Designing a minibinder against a YadA-like family protein

The target is a YadA-like family protein from Gammaproteobacteria.

Target sequence: MGAIDDRVTNLGDQMQQAFYDTNQRIDDVKKHANAGIAAAMALEAAPYLAGKYTYAVGAAYHGGENAVGVTLRKTADNGRWSLSGGVAAASQGDPSFRVGLSGSFN

Starting binder sequence: SSAEMLAKERAAGEPLAEKYMQKIIAMGLKPPESDEDEKKMLEKMTALTKDMLAELQQKVEEIKAEMAN

Backbone model:
């Protein structure tokens, strides 16, 4: 009789802990997502100037999270190709990077 | 404050931009002439940006510690 009541009570306690843990994980996921958005916003394009090495430094805020980004670019003398690389670090989560190659047609 | 945090973050990024720009200059970049050239250029840039990323992450952690005090 009492053994069944104890098992139901223990299961209820385990369910309460699981809900609490799940809600903490959801909050962490939300913070990391907002920080990732801030990182993407902080990646400002460096100027596209023929024959130049250029840079941009950006910072952004989103959903209570913030980030800083640095972008570097080299454009060919004739202006027809450009190589860029950028990094961003946010208040939460792993940092981000990107690289790109761009060009133009006649 | 949010404005103070963003200002500190921008100030931390500028020395990194300068440092890593010198490294890009030293790479001696040329216009790519093939898909293989493009791949090699992207691999070199990726390695360099991974180094910059680690350093930028460290600076963000330092700012967070400063702002916590």
């Amino acid at each position: 009789m009492g053994a069944i009541d104890d098992r139901v009570t223990n299961l209820g306690d385990q369910m309460q802990q699981a809900f609490y843990d799940t809600n903490q994980r959801i909050d962490d996921v939300k913070k990391h997502a907002n920080a990732g958005i801030a990182a993407a916003m902080a990646l400002e394009a460096a100027p596209y100037l023929a024959g130049k090495y250029t840079y941009a430094v950006g910072a952004a805020y989103h959903g209570g999270e913030n980030a800083v980004g640095v972008t570097l670019r080299k454009t060919a003398d004739n202006g027809r190709w450009s190589l860029s690389g950028g990094v961003a670090a946010a208040s939460q989560g792993d940092p981000s990077f990107r690289v790109g190659l761009s060009g133009s047609f006649n | 404050s949010s404005a103070e945090m963003l200002a500190k973050e921008r100030a931390a990024g500028e020395p990194l931009a300068e440092k890593y720009m010198q490294k890009i200059i030293a790479m001696g970049l040329k216009p790519p002439e093939s898909d293989e050239d493009e791949k090699k250029m992207l691999e070199k840039m990726t390695a360099l940006t991974k180094d910059m990323l680690a350093e930028l992450q460290q600076k963000v952690e330092e700012i967070k510690a400063e702002m916590a005090n």

Every structure and every effect on binding described here comes from computation, not from experiment.

1. The starting binder is the first template, the best design so far against which an edit is judged. L56E changes a leucine in its second helix that rests against target V68, V87, A88 and A89. True or false: the variant is predicted to outperform the template. False, it underperforms badly, and the model cannot place it reliably on the target. These strand residues are nonpolar, so a glutamate would probably give up its surrounding water without finding a partner for its charge.

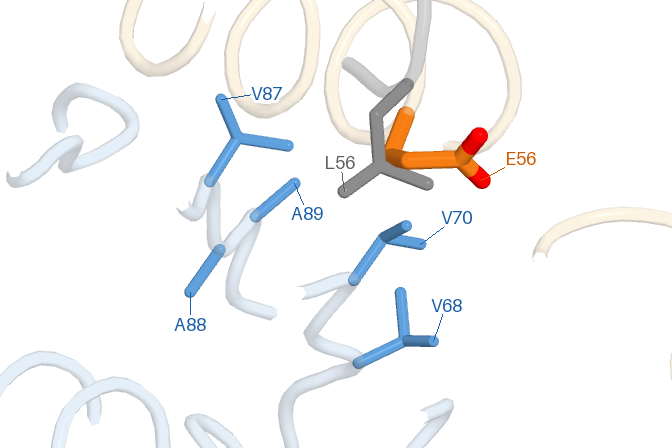
L56E overlaid on the template's pose near target V68, V87, A88 and A89, with the old side chain gray, the new one orange and target residues blue. Throughout, dashed lines are the polar contacts of just the one model drawn; the description keeps to bonds found in a majority of the models.

2. A17, in the binder's first helix, touches target Y55. Suppose A17I were present. Would the modelled binder become a poorer one? Yes, a poorer one, with no dependable bound structure to inspect. Isoleucine branches close to the backbone, and that bulk may be hard to fit where an alanine already reaches the tyrosine.

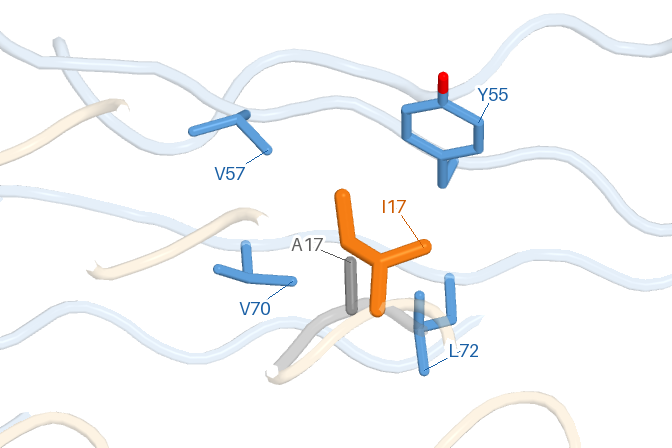
A17I with target Y55, V57, V70 and L72.

3. L6Y replaces a first-helix leucine that lies against target A59, A60 and Y61. Does the variant retain less predicted affinity than the template? Yes, far less, and its position on the target becomes uncertain. A tyrosine might seem a natural neighbor for Y61, but its long, rigid ring and polar hydroxyl probably fit the surface by the two alanines less well than leucine does.

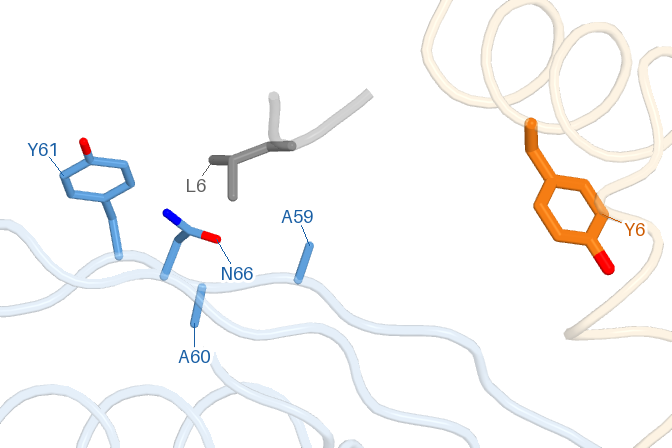
L6Y overlaid on the template's pose near target A59, A60, Y61 and N66.

4. Binder L56 again starts out against target V68, V87, A88 and A89. If we introduced L56M, should we expect the binder to improve? No, expect a decline, though a smaller one than with glutamate. No trustworthy complex emerges here either. Methionine keeps the position nonpolar, which suggests that leucine's compact, branched shape matters in addition to its greasiness.

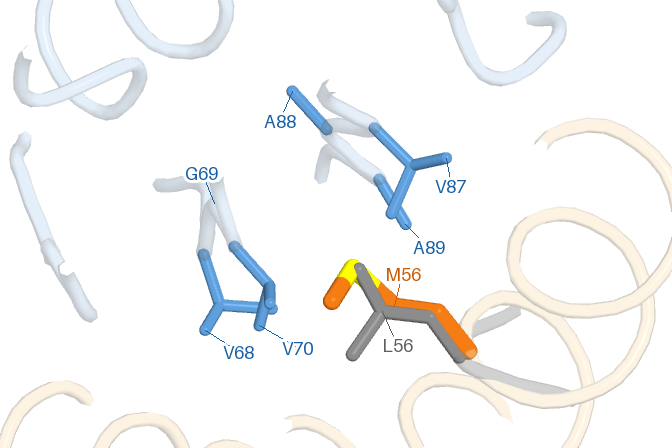
L56M with target V68, V70, V87, A88 and A89.

5. P31E alters the loop between the binder's helices, where the proline touches target W81. True or false: the variant would outperform the template in modelled binding. True, and by a wide margin. E31 still lies against W81, so the contacts do not explain the gain. Removing proline's backbone constraint may let the loop settle more favorably. The P31E design becomes the template.

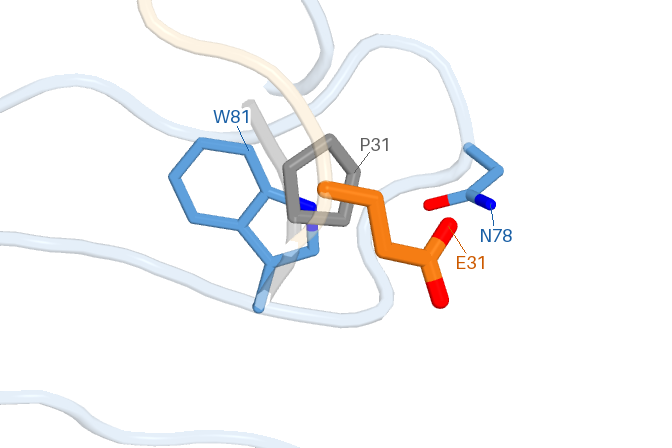
P31E with target N78 and W81.

6. Next door in the binder's loop, K30 only grazes target W81. Suppose K30G were present. Would predicted binding suffer? No, it stays about as good as before. G30 also just brushes the tryptophan, while binder E31 gains a hydrogen bond to W81 and binder L29 loses touch with target K74 and L83. These shifts may offset each other, and the lysine side chain seems dispensable. The template keeps K30.

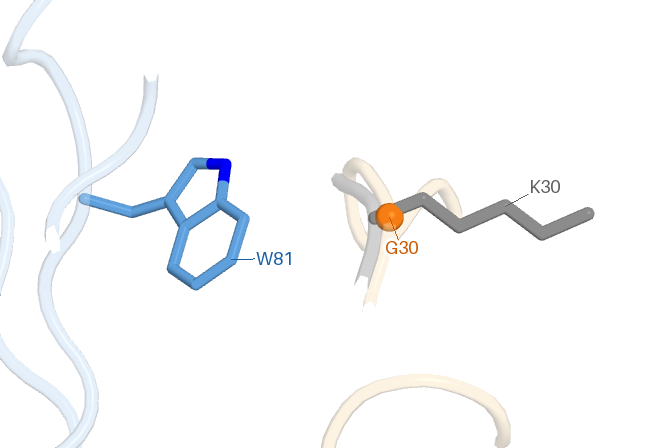
K30G with target W81.

7. M45L edits the second helix, where the methionine stretches across target L83, S84, G85 and V99. Does the variant retain less predicted affinity than the template? Yes, much less. L45 reaches only L83, and a new contact between binder E14 and target V57 does not compensate. Because G85 has no side chain, it probably leaves a hollow that long, flexible methionine can cover and shorter leucine cannot. Together with trial 4, this shows that the two residues are not freely interchangeable.

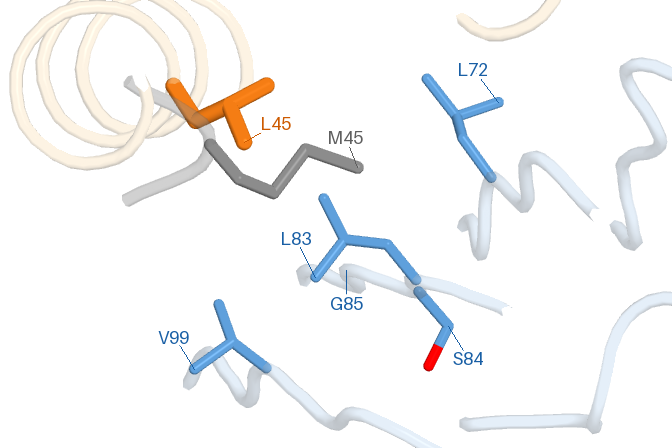
M45L with target L72, L83, S84, G85 and V99.

8. Farther along the second helix, binder V60 sits against target A89. If we introduced V60N, should we expect the binder to improve? No, expect a steep decline. N60 keeps the A89 contact and adds a hydrogen bond to the backbone of target A90, while binder L42 picks up target L101. Despite these additions, the likely cost of drawing a polar amide out of water and onto a nonpolar patch seems to outweigh the new bond.

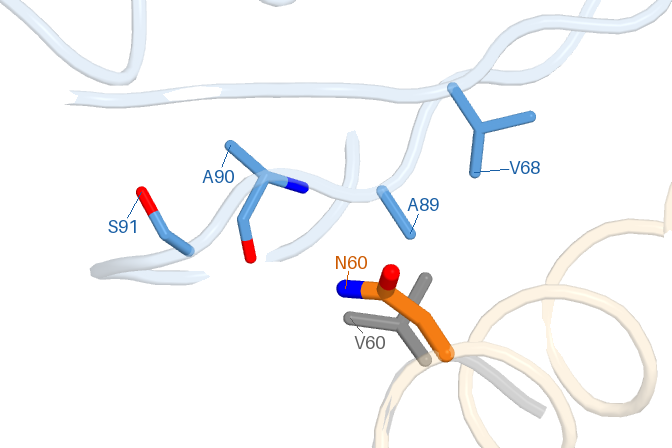
V60N with target V68, A89, A90 and S91.

9. S1R changes the binder's first residue, which makes only glancing contact with target Y61. True or false: the variant is predicted to outperform the template. False, the two roughly tie. R1 forms no lasting contact with the target. The chain end probably faces solvent, where added length and charge accomplish little, and the template keeps S1.

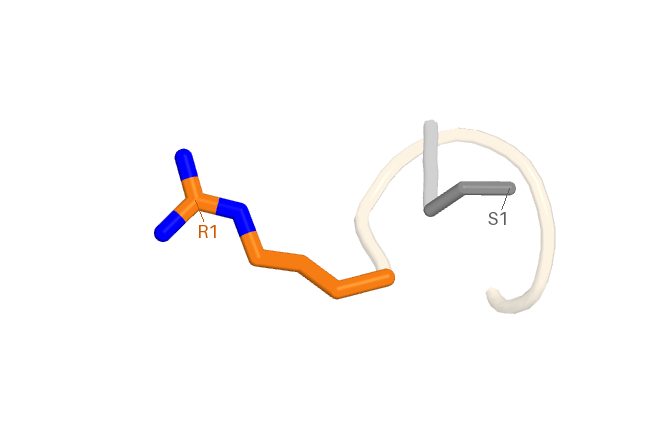
S1R, with no target residue close enough to be drawn.

10. Binder A17 still touches target Y55. Suppose A17M were present. Would the modelled binder become a poorer one? Yes, a much poorer one. M17 reaches target Y55, V57, V70 and L72, but binder E14 loses both the hydrogen bond and the close contact it makes with Y55 in the template. Since isoleucine also does worse here, the position appears to need a small residue. Extra bulk may disturb how the helix sits even while it touches more of the target.

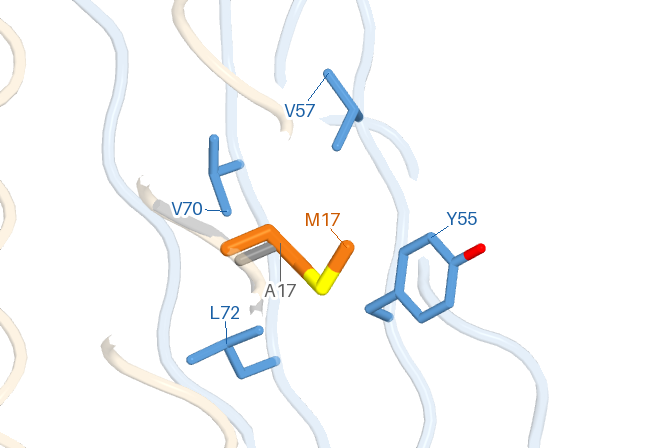
A17M with target Y55, V57, V70 and L72.

11. L53R replaces a second-helix leucine nestled against target V87, P95, S96 and F97. Does the variant retain less predicted affinity than the template? Yes, far less, and the model finds no convincing way to seat it. Arginine would bring a long, charged side chain into a mostly hydrophobic site, probably at a cost like that of glutamate at binder position 56.

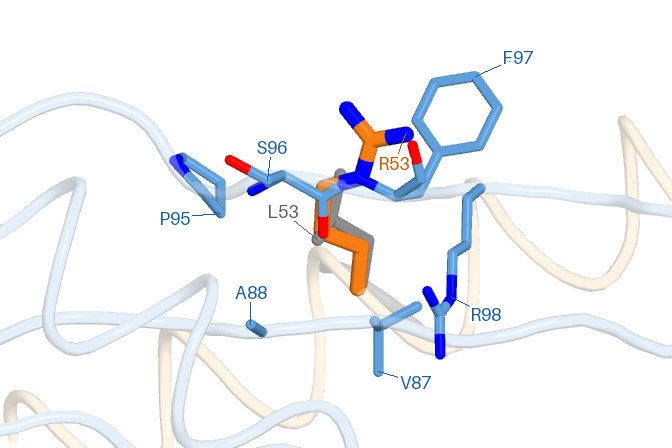
L53R overlaid on the template's pose near target V87, P95, S96, F97 and R98.

12. In the template's first helix, E9 lies against target N66 and V68. If we introduced E9L, should we expect the binder to improve? Yes, an improvement is expected. L9 keeps both neighbors and adds target A67, while binder L6 gains target N66 and binder R10 gains target V57. Leucine likely covers the nonpolar V68 better than a charged glutamate, and may seat the helix more snugly. The template now carries P31E/E9L.

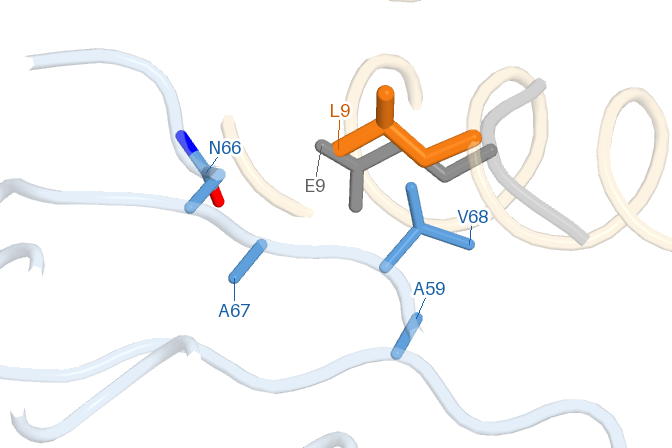
E9L with target A59, N66, A67 and V68.

13. K64Q lies near the end of the second helix, where the lysine touches target loop residue S91 and hydrogen-bonds to its backbone. True or false: the variant would outperform the template in modelled binding. False, they come out about even. Q64 preserves both the contact and the bond, so the positive charge appears unnecessary. The template keeps K64.

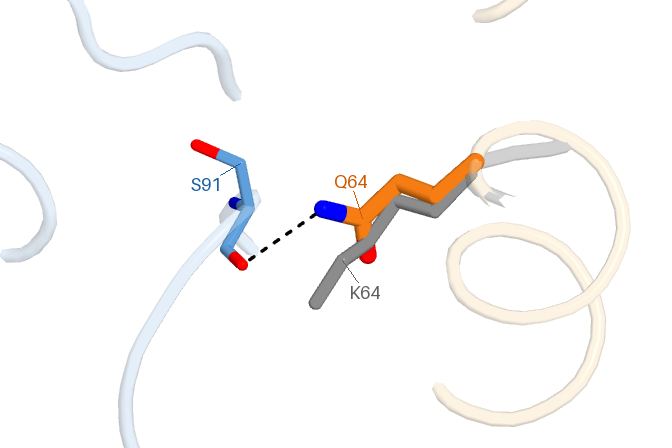
K64Q with target S91.

14. Late in the first helix, binder I24 contacts target Y53 and L72. Suppose I24N were present. Would predicted binding suffer? No, it remains about as good as before. N24 stays against Y53, although both it and binder M21 are now out of contact with L72. The position may lie at the rim of the interface, where a polar group can still reach water. The edit is not carried forward.

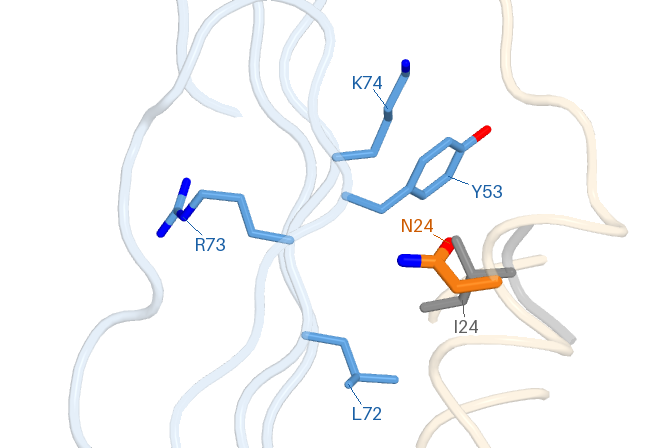
I24N with target Y53, L72, R73 and K74.

15. I24L changes the same isoleucine, which touches target Y53 and L72. Does the variant retain less predicted affinity than the template? No, it holds more. L24 contacts only Y53, binder M45 gains L72, and binder L29 slips away from target K74 and L83. Asparagine also gives up L72 without a penalty, so that contact seems optional for this position. The contacts alone do not settle why leucine wins, though it suits a helix better than either alternative and may let its neighbors repack. The template becomes P31E/E9L/I24L.

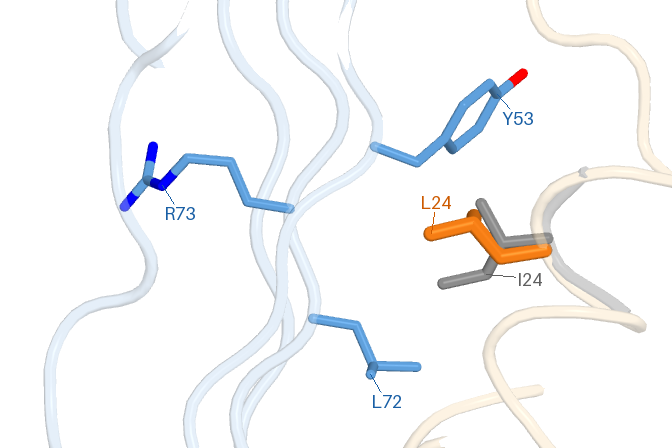
I24L with target Y53, L72 and R73.

16. Binder K64 still touches target S91 and bonds to its backbone. If we introduced K64M, should we expect the binder to improve? No, expect no meaningful change. M64 keeps the contact but loses the hydrogen bond, and binder S2 loses its contact with target Y61 and its hydrogen bond to target N66. Lysine, glutamine and methionine all fare alike, suggesting that the bond to S91 adds little. K64 stays.

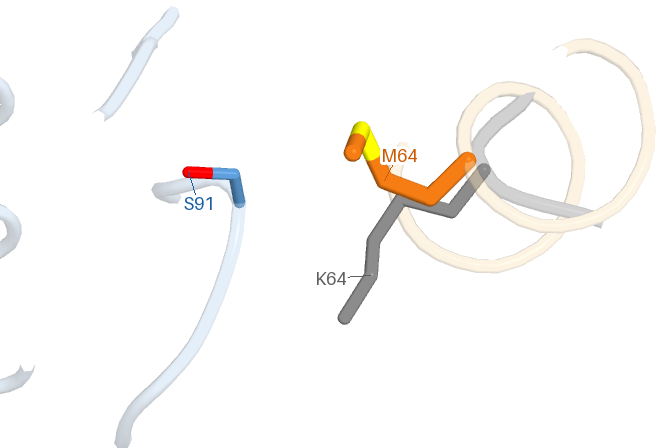
K64M with target S91.

17. E18K reverses the charge of a first-helix residue that has no persistent contact with the target. True or false: the variant is predicted to outperform the template. False, the two are about level. K18 does not engage the target either, and presumably points into solvent, where either charge is comfortable. The template keeps E18.

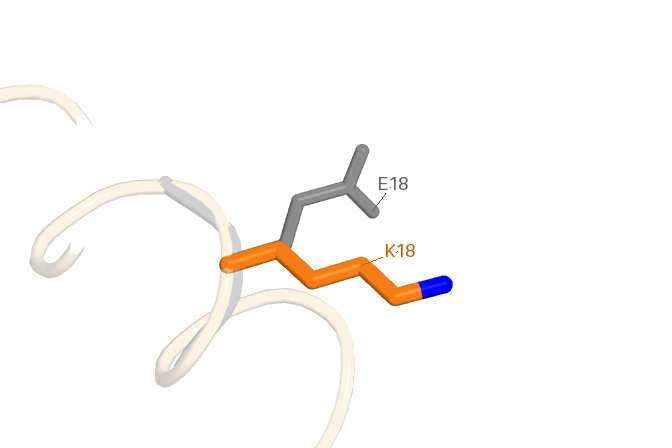
E18K, with no target residue close enough to be drawn.

The best design overall is E9L/I24L/P31E. Its interface is modelled with confidence, and it is predicted to bind far better than the starting binder.

Final binder sequence: SSAEMLAKLRAAGEPLAEKYMQKLIAMGLKEPESDEDEKKMLEKMTALTKDMLAELQQKVEEIKAEMAN

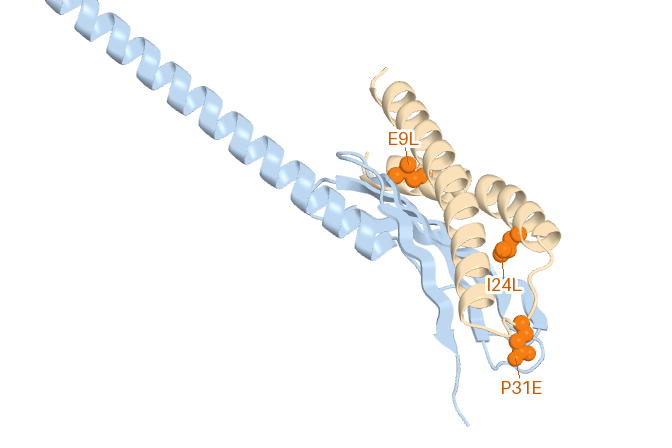
The whole final complex, with the target pale blue, the binder pale orange and the side chains changed by E9L/I24L/P31E as orange spheres.

The predictions favor two helices that lay well-fitted nonpolar side chains across the target's strands. On the binder's second helix, they favor a long methionine at 45 over target L83, G85 and V99, leucine at 53 against V87, P95 and F97, leucine at 56 against V68, V87 and A89, and valine at 60 against A89. On the first helix, they favor leucines at 6 and 9 over the target stretches A59 to Y61 and N66 to V68, a small alanine at 17 facing Y55, and leucine at 24 beside Y53. In the loop, glutamate at 31 is strongly preferred to proline next to target W81. Binder M21, M41, T49 and M52 also make broad contact, but no edit tests them, while positions 1, 18, 30 and 64 tolerate the edits tried.

The same predictions argue against charge at binder positions 53 and 56, a polar amide at 60, added bulk at 6 or 17, and swapping leucine and methionine at 45 or 56. On this target, the shape and hydrophobic fit of a side chain appear to count for more than an extra contact or hydrogen bond.